# Designing an antibody Fv against the ribonuclease P protein

The target is the protein component of bacterial ribonuclease P, the enzyme that trims the 5′ ends of precursor tRNAs. The site spans strands and neighbouring helices, mixing many charged side chains with a few hydrophobic ones.

Target sequence: MPRRARLGRGTELTACWEEGRKLRTPSLDLAWRANQAGHPRLGIVVPRFQQTAVARNRLRRRLREVLRRGPLHTLPPVDLVVRAKRTAYAASFAVLRAELTEATARIA

Starting Fv: VH: QVQLVQSGAEVKKPGASVKVSCKASGYTSTDYDINWVRQAPGQGLEWMGDISTKKGSTQYDKKFQGRVTMTRDTSISTAYMELSRLRSDDTAVYYCARSSVRRRSEGKFPVWGQGTTVTVSS VL: DIQMTQSPSFLSASVGDRVTITCRASQGVSNGLAWYQQKPEKAPKRLIYAASNLESGVPSRFSGSGSGTEFTLTISSLQPEDFATYYCQQNEFYPYTFGQGTKLEIK

The predicted pose of the binder on its target:
Amino acid sequence: MPRRARLGRGTELTACWEEGRKLRTPSLDLAWRANQAGHPRLGIVVPRFQQTAVARNRLRRRLREVLRRGPLHTLPPVDLVVRAKRTAYAASFAVLRAELTEATARIA
Amino acid sequence: QVQLVQSGAEVKKPGASVKVSCKASGYTSTDYDINWVRQAPGQGLEWMGDISTKKGSTQYDKKFQGRVTMTRDTSISTAYMELSRLRSDDTAVYYCARSSVRRRSEGKFPVWGQGTTVTVSS
Amino acid sequence: DIQMTQSPSFLSASVGDRVTITCRASQGVSNGLAWYQQKPEKAPKRLIYAASNLESGVPSRFSGSGSGTEFTLTISSLQPEDFATYYCQQNEFYPYTFGQGTKLEIK
Repeated sequence: MPRRARLGRGTELTACWEEGRKLRTPSLDLAWRANQAGHPRLGIVVPRFQQTAVARNRLRRRLREVLRRGPLHTLPPVDLVVRAKRTAYAASFAVLRAELTEATARIA
Repeated sequence: QVQLVQSGAEVKKPGASVKVSCKASGYTSTDYDINWVRQAPGQGLEWMGDISTKKGSTQYDKKFQGRVTMTRDTSISTAYMELSRLRSDDTAVYYCARSSVRRRSEGKFPVWGQGTTVTVSS
Repeated sequence: DIQMTQSPSFLSASVGDRVTITCRASQGVSNGLAWYQQKPEKAPKRLIYAASNLESGVPSRFSGSGSGTEFTLTISSLQPEDFATYYCQQNEFYPYTFGQGTKLEIK
């Protein structure tokens, strides 16, 4: 993902959860709110859930790739945070892509 | 105190469209959402979607995606819901309801319009 | 989507009774739950927000409790004006969803 498309500050992530709209999928929680940047900005949160660092980094990379290949290009100007649930560690790439594609299509 | 006043009852034929208005008064902020909820006769409440009055962005329940359009005119503090290709099972009372995006302590939907009856008869 | 299931769907009670209505969410909604009262041909009126907060002007005989997936509305001593239909609504996750309603009628 381009550096400008990354949501980097903890306060901005918290603002999405506290003030934004939320949606829940089987593997993921999403929170978003309109921004002033004029383009989507994405945050990815992968809690450890007693998984190895390798597994955690793999899941983060898979979520980043799914978002980069589609939703990053079709989303309106929102700050979007995607948080993995425990079940996301066992989900296939195709499952994560299907869930994110459907969920982000609901974001106007 | 905020009031939401809706347009009057409508009678439509199948295949037509209806546009219901919802005017906010007694409140000057434009930073709120208008939600649309309908209720068929003898049935429960059904959320249809919402619109941000500040930004105009919308979210629709997938059941209505492709048939519903929610808009607003900030100059007159009015939101609109348009439902197209009407069917007899769209006969319902249509409500607007306000929610604040800035005041979490207020929760969602503290203020409701009086409702607009839409009858779709063949 | 998160389904909201109310129990019971229908309740017959007398003035002065204590009544309890439950609402179950198919997935956790934290405290993002409201309770509404609706009388015939009227808009819904919010009674409880954020699971347990009593709306201003609502009598103290109404109370709400619960979090996550299970919630309760209680009327401690039923009054004649309380015969109505009651709805729960989750408003934590889109799409916002209502329970099917509980009709409370006079015995």

H: marks the binder's heavy chain and L: its light chain, while target residues have no prefix. Numbering is sequential along each chain. All structures and outcomes here are computed predictions, judged at the interface, rather than measurements.

At the start, R21 forms salt bridges with H:D33 and H:D50 and hydrogen bonds with H:Q59 and L:Y94. CDR-L3 lies along the target strand running from R21 to R24. Each step changes the current lead, the best design so far, beginning with this Fv.

## Step 1

Q: What does L:F93Y + L:Y94F do in CDR-L3?

A: It ranks worse. Originally L:F93 rests against K22, L23 and R24, while L:Y94 hydrogen bonds to R21, touches W32 and pairs with the backbone of K22. The variant cannot be placed reliably, so its contacts are unknown. Losing the hydroxyl at L:94 is one possible cause.

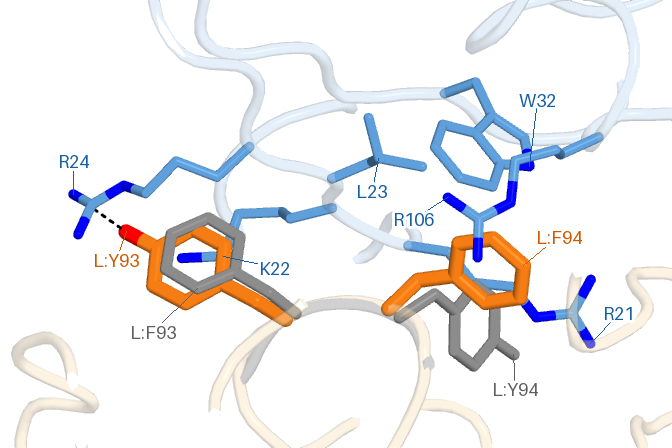
L:F93Y + L:Y94F near R21, K22, L23, R24 and W32, with old side chains gray, new ones orange and target residues blue. In every panel, a dashed line is a polar contact in that particular model; the text goes by what most predictions agree on, which may be fewer bonds.

## Step 2

Q: How does H:R104N + L:F93Y fare?

A: It ranks about the same and is not kept. In CDR-H3, asparagine gives up the arginine's hydrogen bond to the E18 backbone, while L:Y93 keeps the ring's packing and adds a hydrogen bond to R24. These effects may cancel. Since L:Y93 is accommodated here, suspicion for step 1 leans toward L:Y94F.

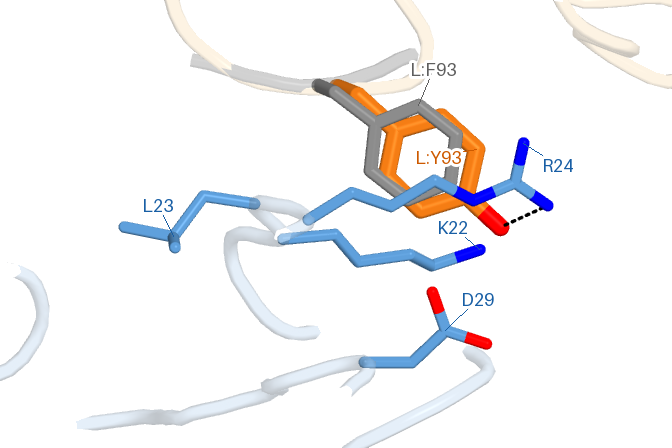
L:F93Y beside K22, L23, R24 and D29.

## Step 3

Q: What follows from H:D33M + H:V101H, in CDR-H1 and CDR-H3?

A: The pair ranks better and becomes the current lead. H:M33 only grazes R21, where aspartate made a salt bridge, and H:H101 just reaches E19. Elsewhere, H:S57 gains a hydrogen bond to R21, and H:Q59 one to the R106 backbone. With H:D50 still present, R21 may not need a second acid, though neither new side chain's contacts explain the gain.

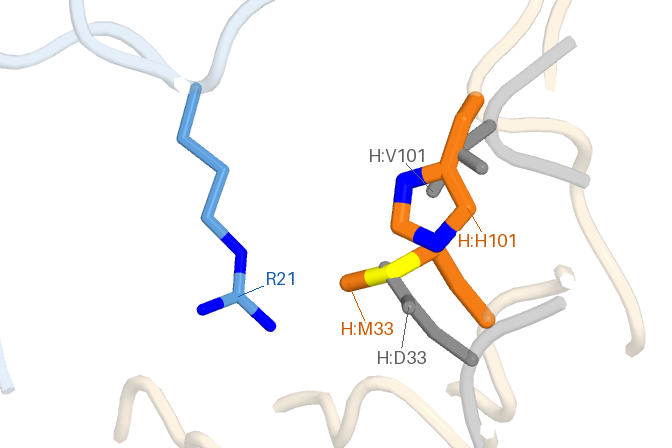
H:D33M + H:V101H, shown with R21.

## Step 4

Q: Where does L:E92Q + L:F93M land?

A: It ranks far worse. In the current lead, L:E92 forms a salt bridge with K22, and L:F93 covers K22, L23, R24 and D29. The variant removes both the charge and the ring, and no dependable arrangement on the target emerges. Either loss could be responsible.

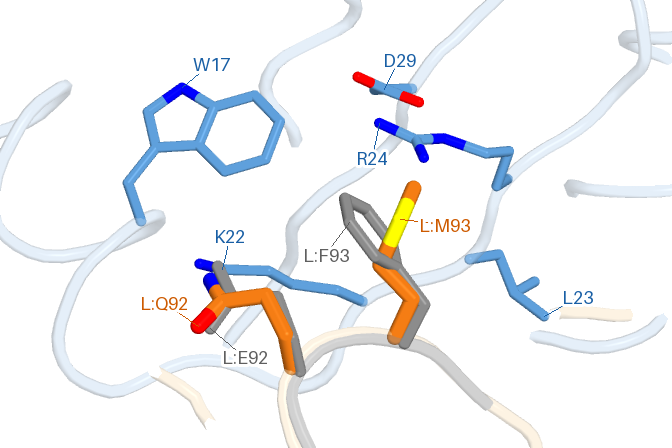
L:E92Q + L:F93M overlaid on the earlier design's pose, near W17, K22, L23, R24 and D29.

## Step 5

Q: What happens with H:H101V + H:E106S, which restores the original valine?

A: The ranking is essentially unchanged, and the current lead keeps H:H101. Histidine and valine both merely brush E19, and H:106 makes no lasting contact in either form. This hints that H:D33M matters more in step 3, although the second change here prevents a clean comparison.

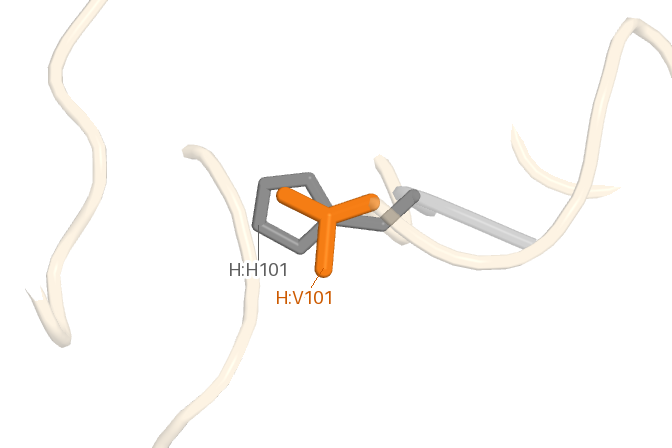
H:H101V, with no target residue near enough to draw.

## Step 6

Q: What is the effect of L:E92T alone?

A: This variant ranks far worse. Threonine is short and neutral, so it cannot reproduce the glutamate's salt bridge with K22, and the Fv's placement becomes uncertain. The single change suggests that this charge pair anchors CDR-L3, and that losing it could account for step 4 too.

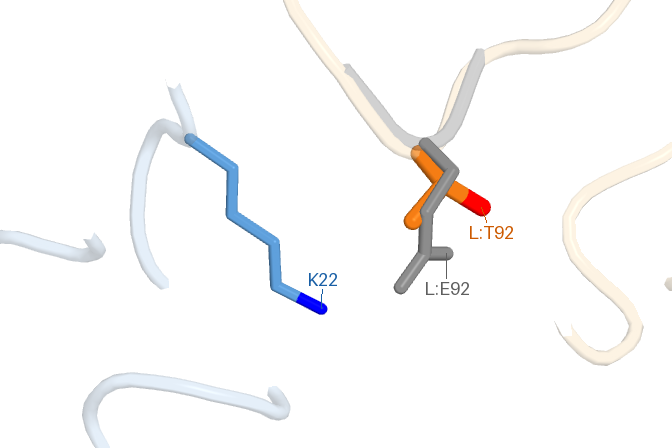
L:E92T overlaid on the earlier design's pose, beside K22.

## Step 7

Q: How does L:V29I + L:Y94G compare with the current lead?

A: It ranks far worse. L:V29 has no regular target contact, whereas L:Y94 engages R21, W32 and the K22 backbone. The variant yields no trustworthy pose. Glycine removes the ring and probably loosens the loop, although an indirect effect of the bulkier L:I29 cannot be excluded.

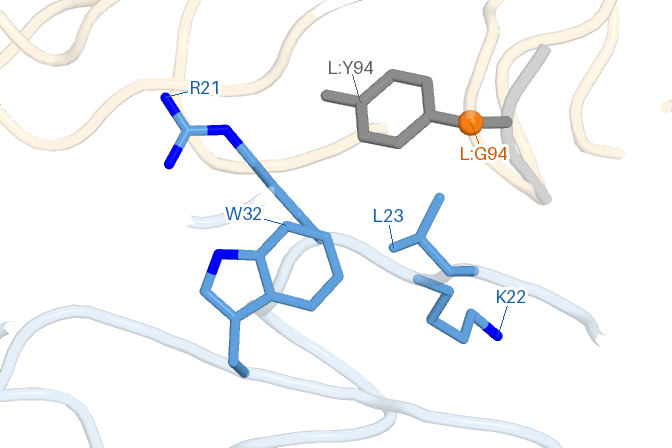
L:Y94G with R21, K22, L23 and W32.

## Step 8

Q: What comes of H:Q59M + L:F93W, in CDR-H2 and CDR-L3?

A: The design ranks better, and both changes carry forward. Methionine keeps the glutamine's packing against R21 and W32 and trades a hydrogen bond to the R106 backbone for packing on that residue. Tryptophan covers the same residues as phenylalanine, while L:Y94 loses touch with W32. More nonpolar surface may suit L23, W32 and the long hydrocarbon stems of lysine and arginine, but this step cannot divide the credit.

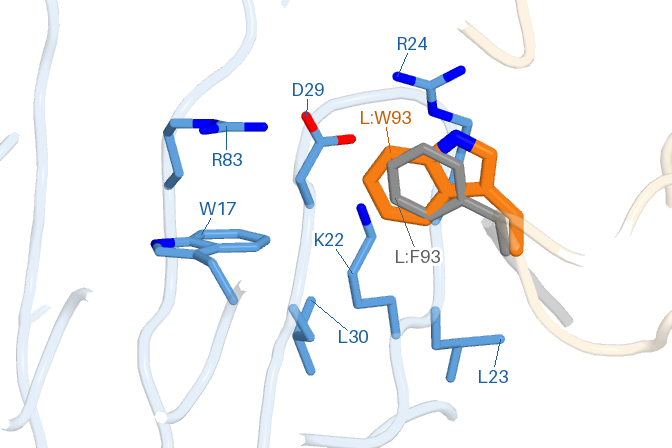
L:F93W among W17, K22, L23, R24 and D29.

## Step 9

Q: What about H:M59Y + L:W93M at the same positions?

A: This combination ranks worse. H:Y59 gains a hydrogen bond to R106 but leaves R21, and L:M93 no longer reaches D29. L:Q27 gains a hydrogen bond to R24 and L:Y94 regains W32, yet these additions apparently fail to offset the lost packing.

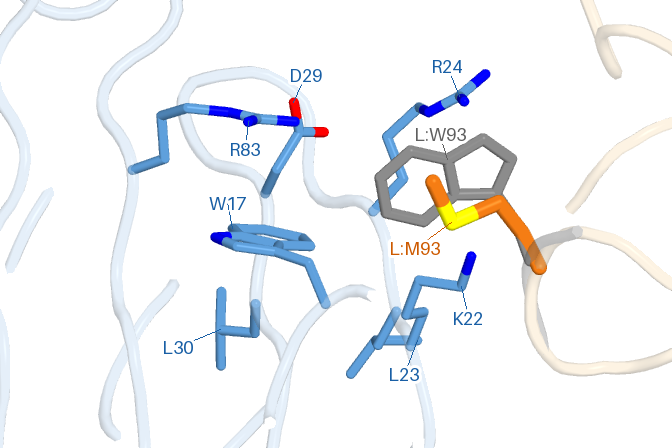
L:W93M near W17, K22, L23, R24 and D29.

## Step 10

Q: How does H:K55S, in CDR-H2, affect the ranking?

A: It ranks better and joins the current lead. Lysine lies against A34, whereas serine hardly reaches it, so added contact is not the explanation. Removing a long, positive side chain may help against such an arginine-rich target.

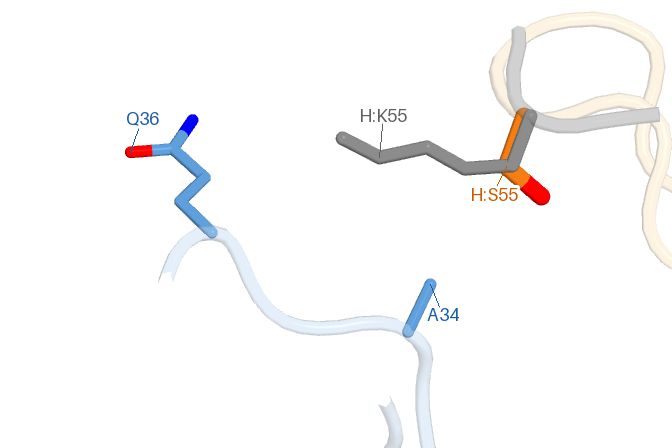
H:K55S beside A34 and Q36.

## Step 11

Q: What does H:R102Y do in CDR-H3?

A: The result ranks worse. In the current lead, H:R102 lies against E19 and forms a salt bridge with it. Tyrosine makes only glancing contact with E19, R21, R33 and A34. This acidic spot seems to favor a positive partner, even though the target is basic overall.

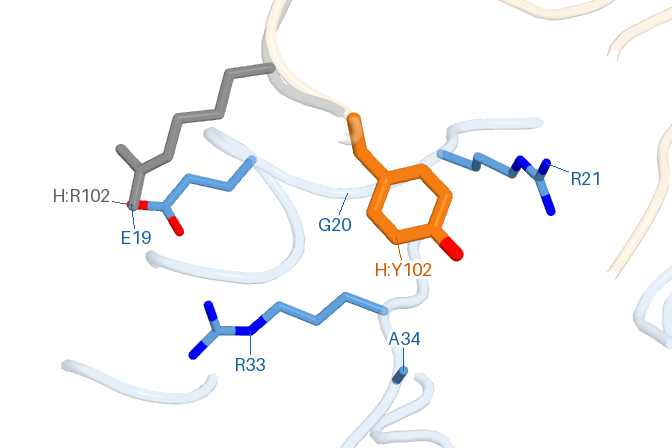
H:R102Y near E19, R21, R33 and A34, with the old binder overlaid on the new pose.

## Step 12

Q: How does H:S57I + L:Y94S turn out?

A: It ranks worse. H:I57 exchanges the serine's hydrogen bonds to R21 for packing against A34, P76 and V78. L:S94 keeps the backbone pairing with K22 but loses R21, which H:M59 also stops touching. New heavy-chain hydrogen bonds reach the backbones of A105, R106 and A108, but seem a poor trade for the network around R21.

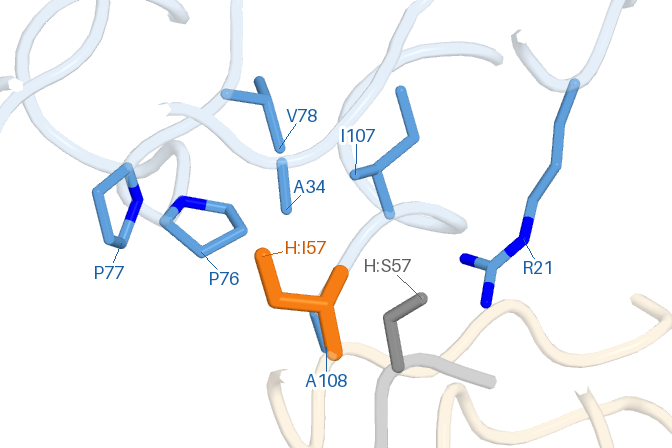
H:S57I with R21, A34, P76, V78 and A108.

## Step 13

Q: Where does L:Y94W rank?

A: It ranks worse than the current lead. Tryptophan preserves the packing against R21 and the backbone bond to K22, but loses the hydrogen bond to R21. H:K62 also loses contact with R106. In line with steps 1, 7 and 12, this position appears to need the tyrosine's hydroxyl as well as a ring.

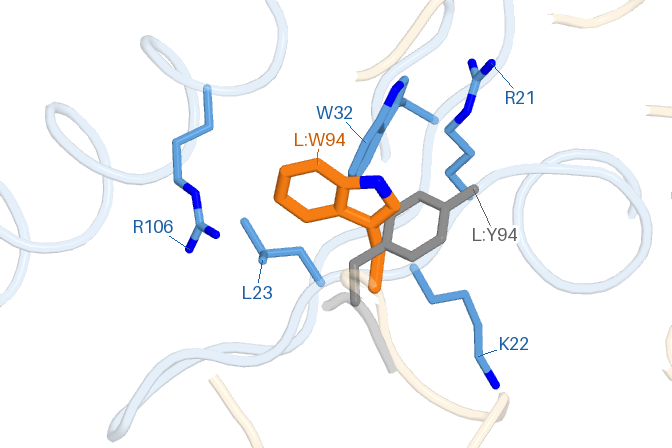
L:Y94W near R21, K22, L23, W32 and R106.

## Step 14

Q: What results from L:W93Y?

A: The tyrosine version ranks worse. It touches the same residues as tryptophan, K22, L23, R24 and D29, and adds a hydrogen bond to R24. The broader indole surface is probably worth more here than that extra polar contact.

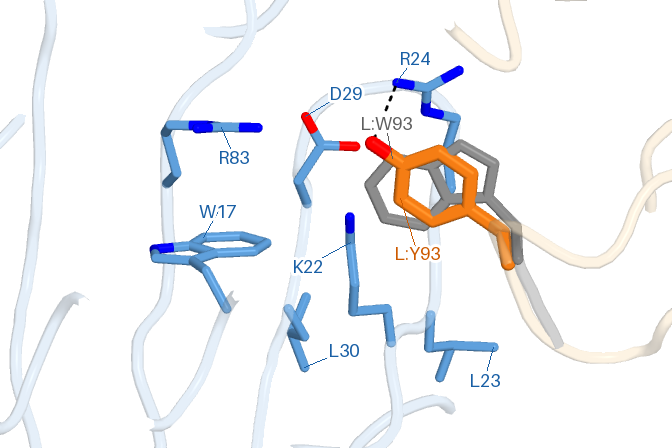
L:W93Y among W17, K22, L23, R24 and D29.

## Step 15

Q: How does H:M59Q + L:E92D perform?

A: Together they rank worse. Glutamine retains R21 and W32 but loses R106. Aspartate keeps the salt bridge with K22 without the glutamate's packing, and L:Q27 gains a hydrogen bond to R24. Either packing loss could matter. The drop is smaller than in steps 4 and 6, consistent with charge being the main requirement at L:92.

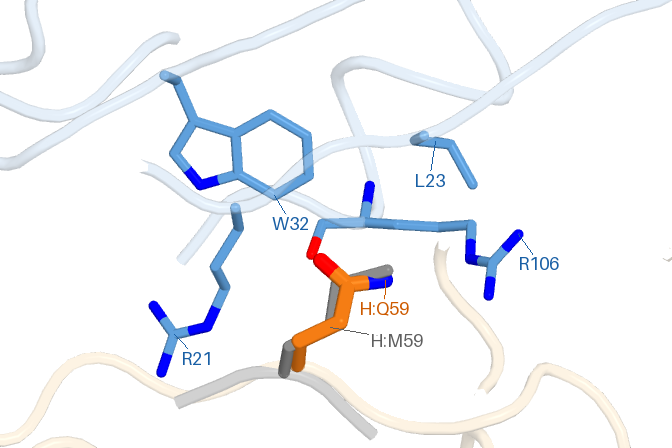
H:M59Q beside R21, L23, W32 and R106.

## Step 16

Q: What is the outcome of H:D50Y + L:W93E?

A: It ranks far worse. H:D50Y removes the remaining salt bridge to R21, and L:W93E replaces a broad ring with an acid at a position that neighbours D29. Both are plausible liabilities, but the modelled complex is too uncertain to reveal new contacts.

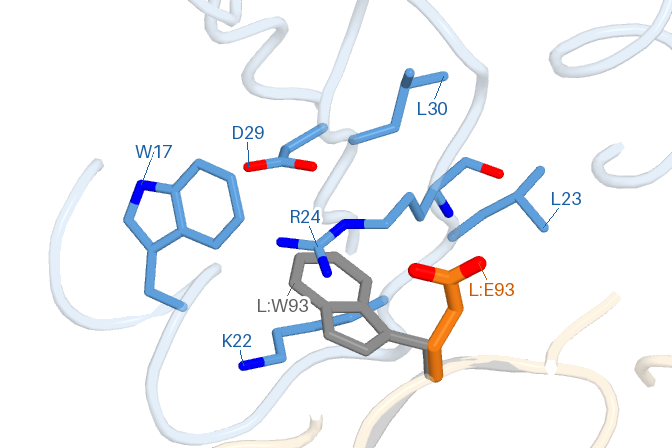
L:W93E overlaid on the earlier design's pose, near K22, L23, R24 and D29.

## The final design and what the target wants

The best design overall comes from step 10 and carries H:D33M + H:K55S + H:Q59M + H:V101H + L:F93W. It ranks far better than the start, with moderate confidence in its predicted interface.

Final Fv: VH: QVQLVQSGAEVKKPGASVKVSCKASGYTSTDYMINWVRQAPGQGLEWMGDISTKSGSTMYDKKFQGRVTMTRDTSISTAYMELSRLRSDDTAVYYCARSSHRRRSEGKFPVWGQGTTVTVSS VL: DIQMTQSPSFLSASVGDRVTITCRASQGVSNGLAWYQQKPEKAPKRLIYAASNLESGVPSRFSGSGSGTEFTLTISSLQPEDFATYYCQQNEWYPYTFGQGTKLEIK

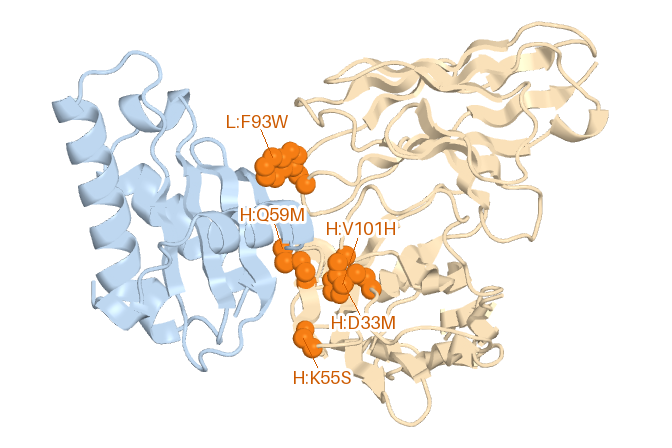
The whole final complex, with the target pale blue, the binder pale orange and side chains that differ from the start as orange spheres.

The predictions favor a CDR-L3 fitted closely to the strand from R21 to R24. That means an acid at L:92 for K22, probably best as glutamate, a broad tryptophan at L:93, and a tyrosine at L:94 that hydrogen bonds to R21 while its backbone pairs with K22.

On the heavy chain, the favored designs surround R21 with an aspartate at H:50, a small hydrogen-bonding serine at H:57 and a flexible methionine at H:59 that also reaches W32 and R106. They also carry methionine at H:33. The evidence for these positions comes from paired changes, whereas single changes support arginine at H:102, opposite E19, and serine over lysine at H:55.

The predictions argue against neutralizing L:92, shrinking L:W93, replacing L:Y94 or giving up the salt bridge to E19. Extra hydrogen bonds to R24 or around R106 do not appear to repay lost packing or a dismantled network around R21.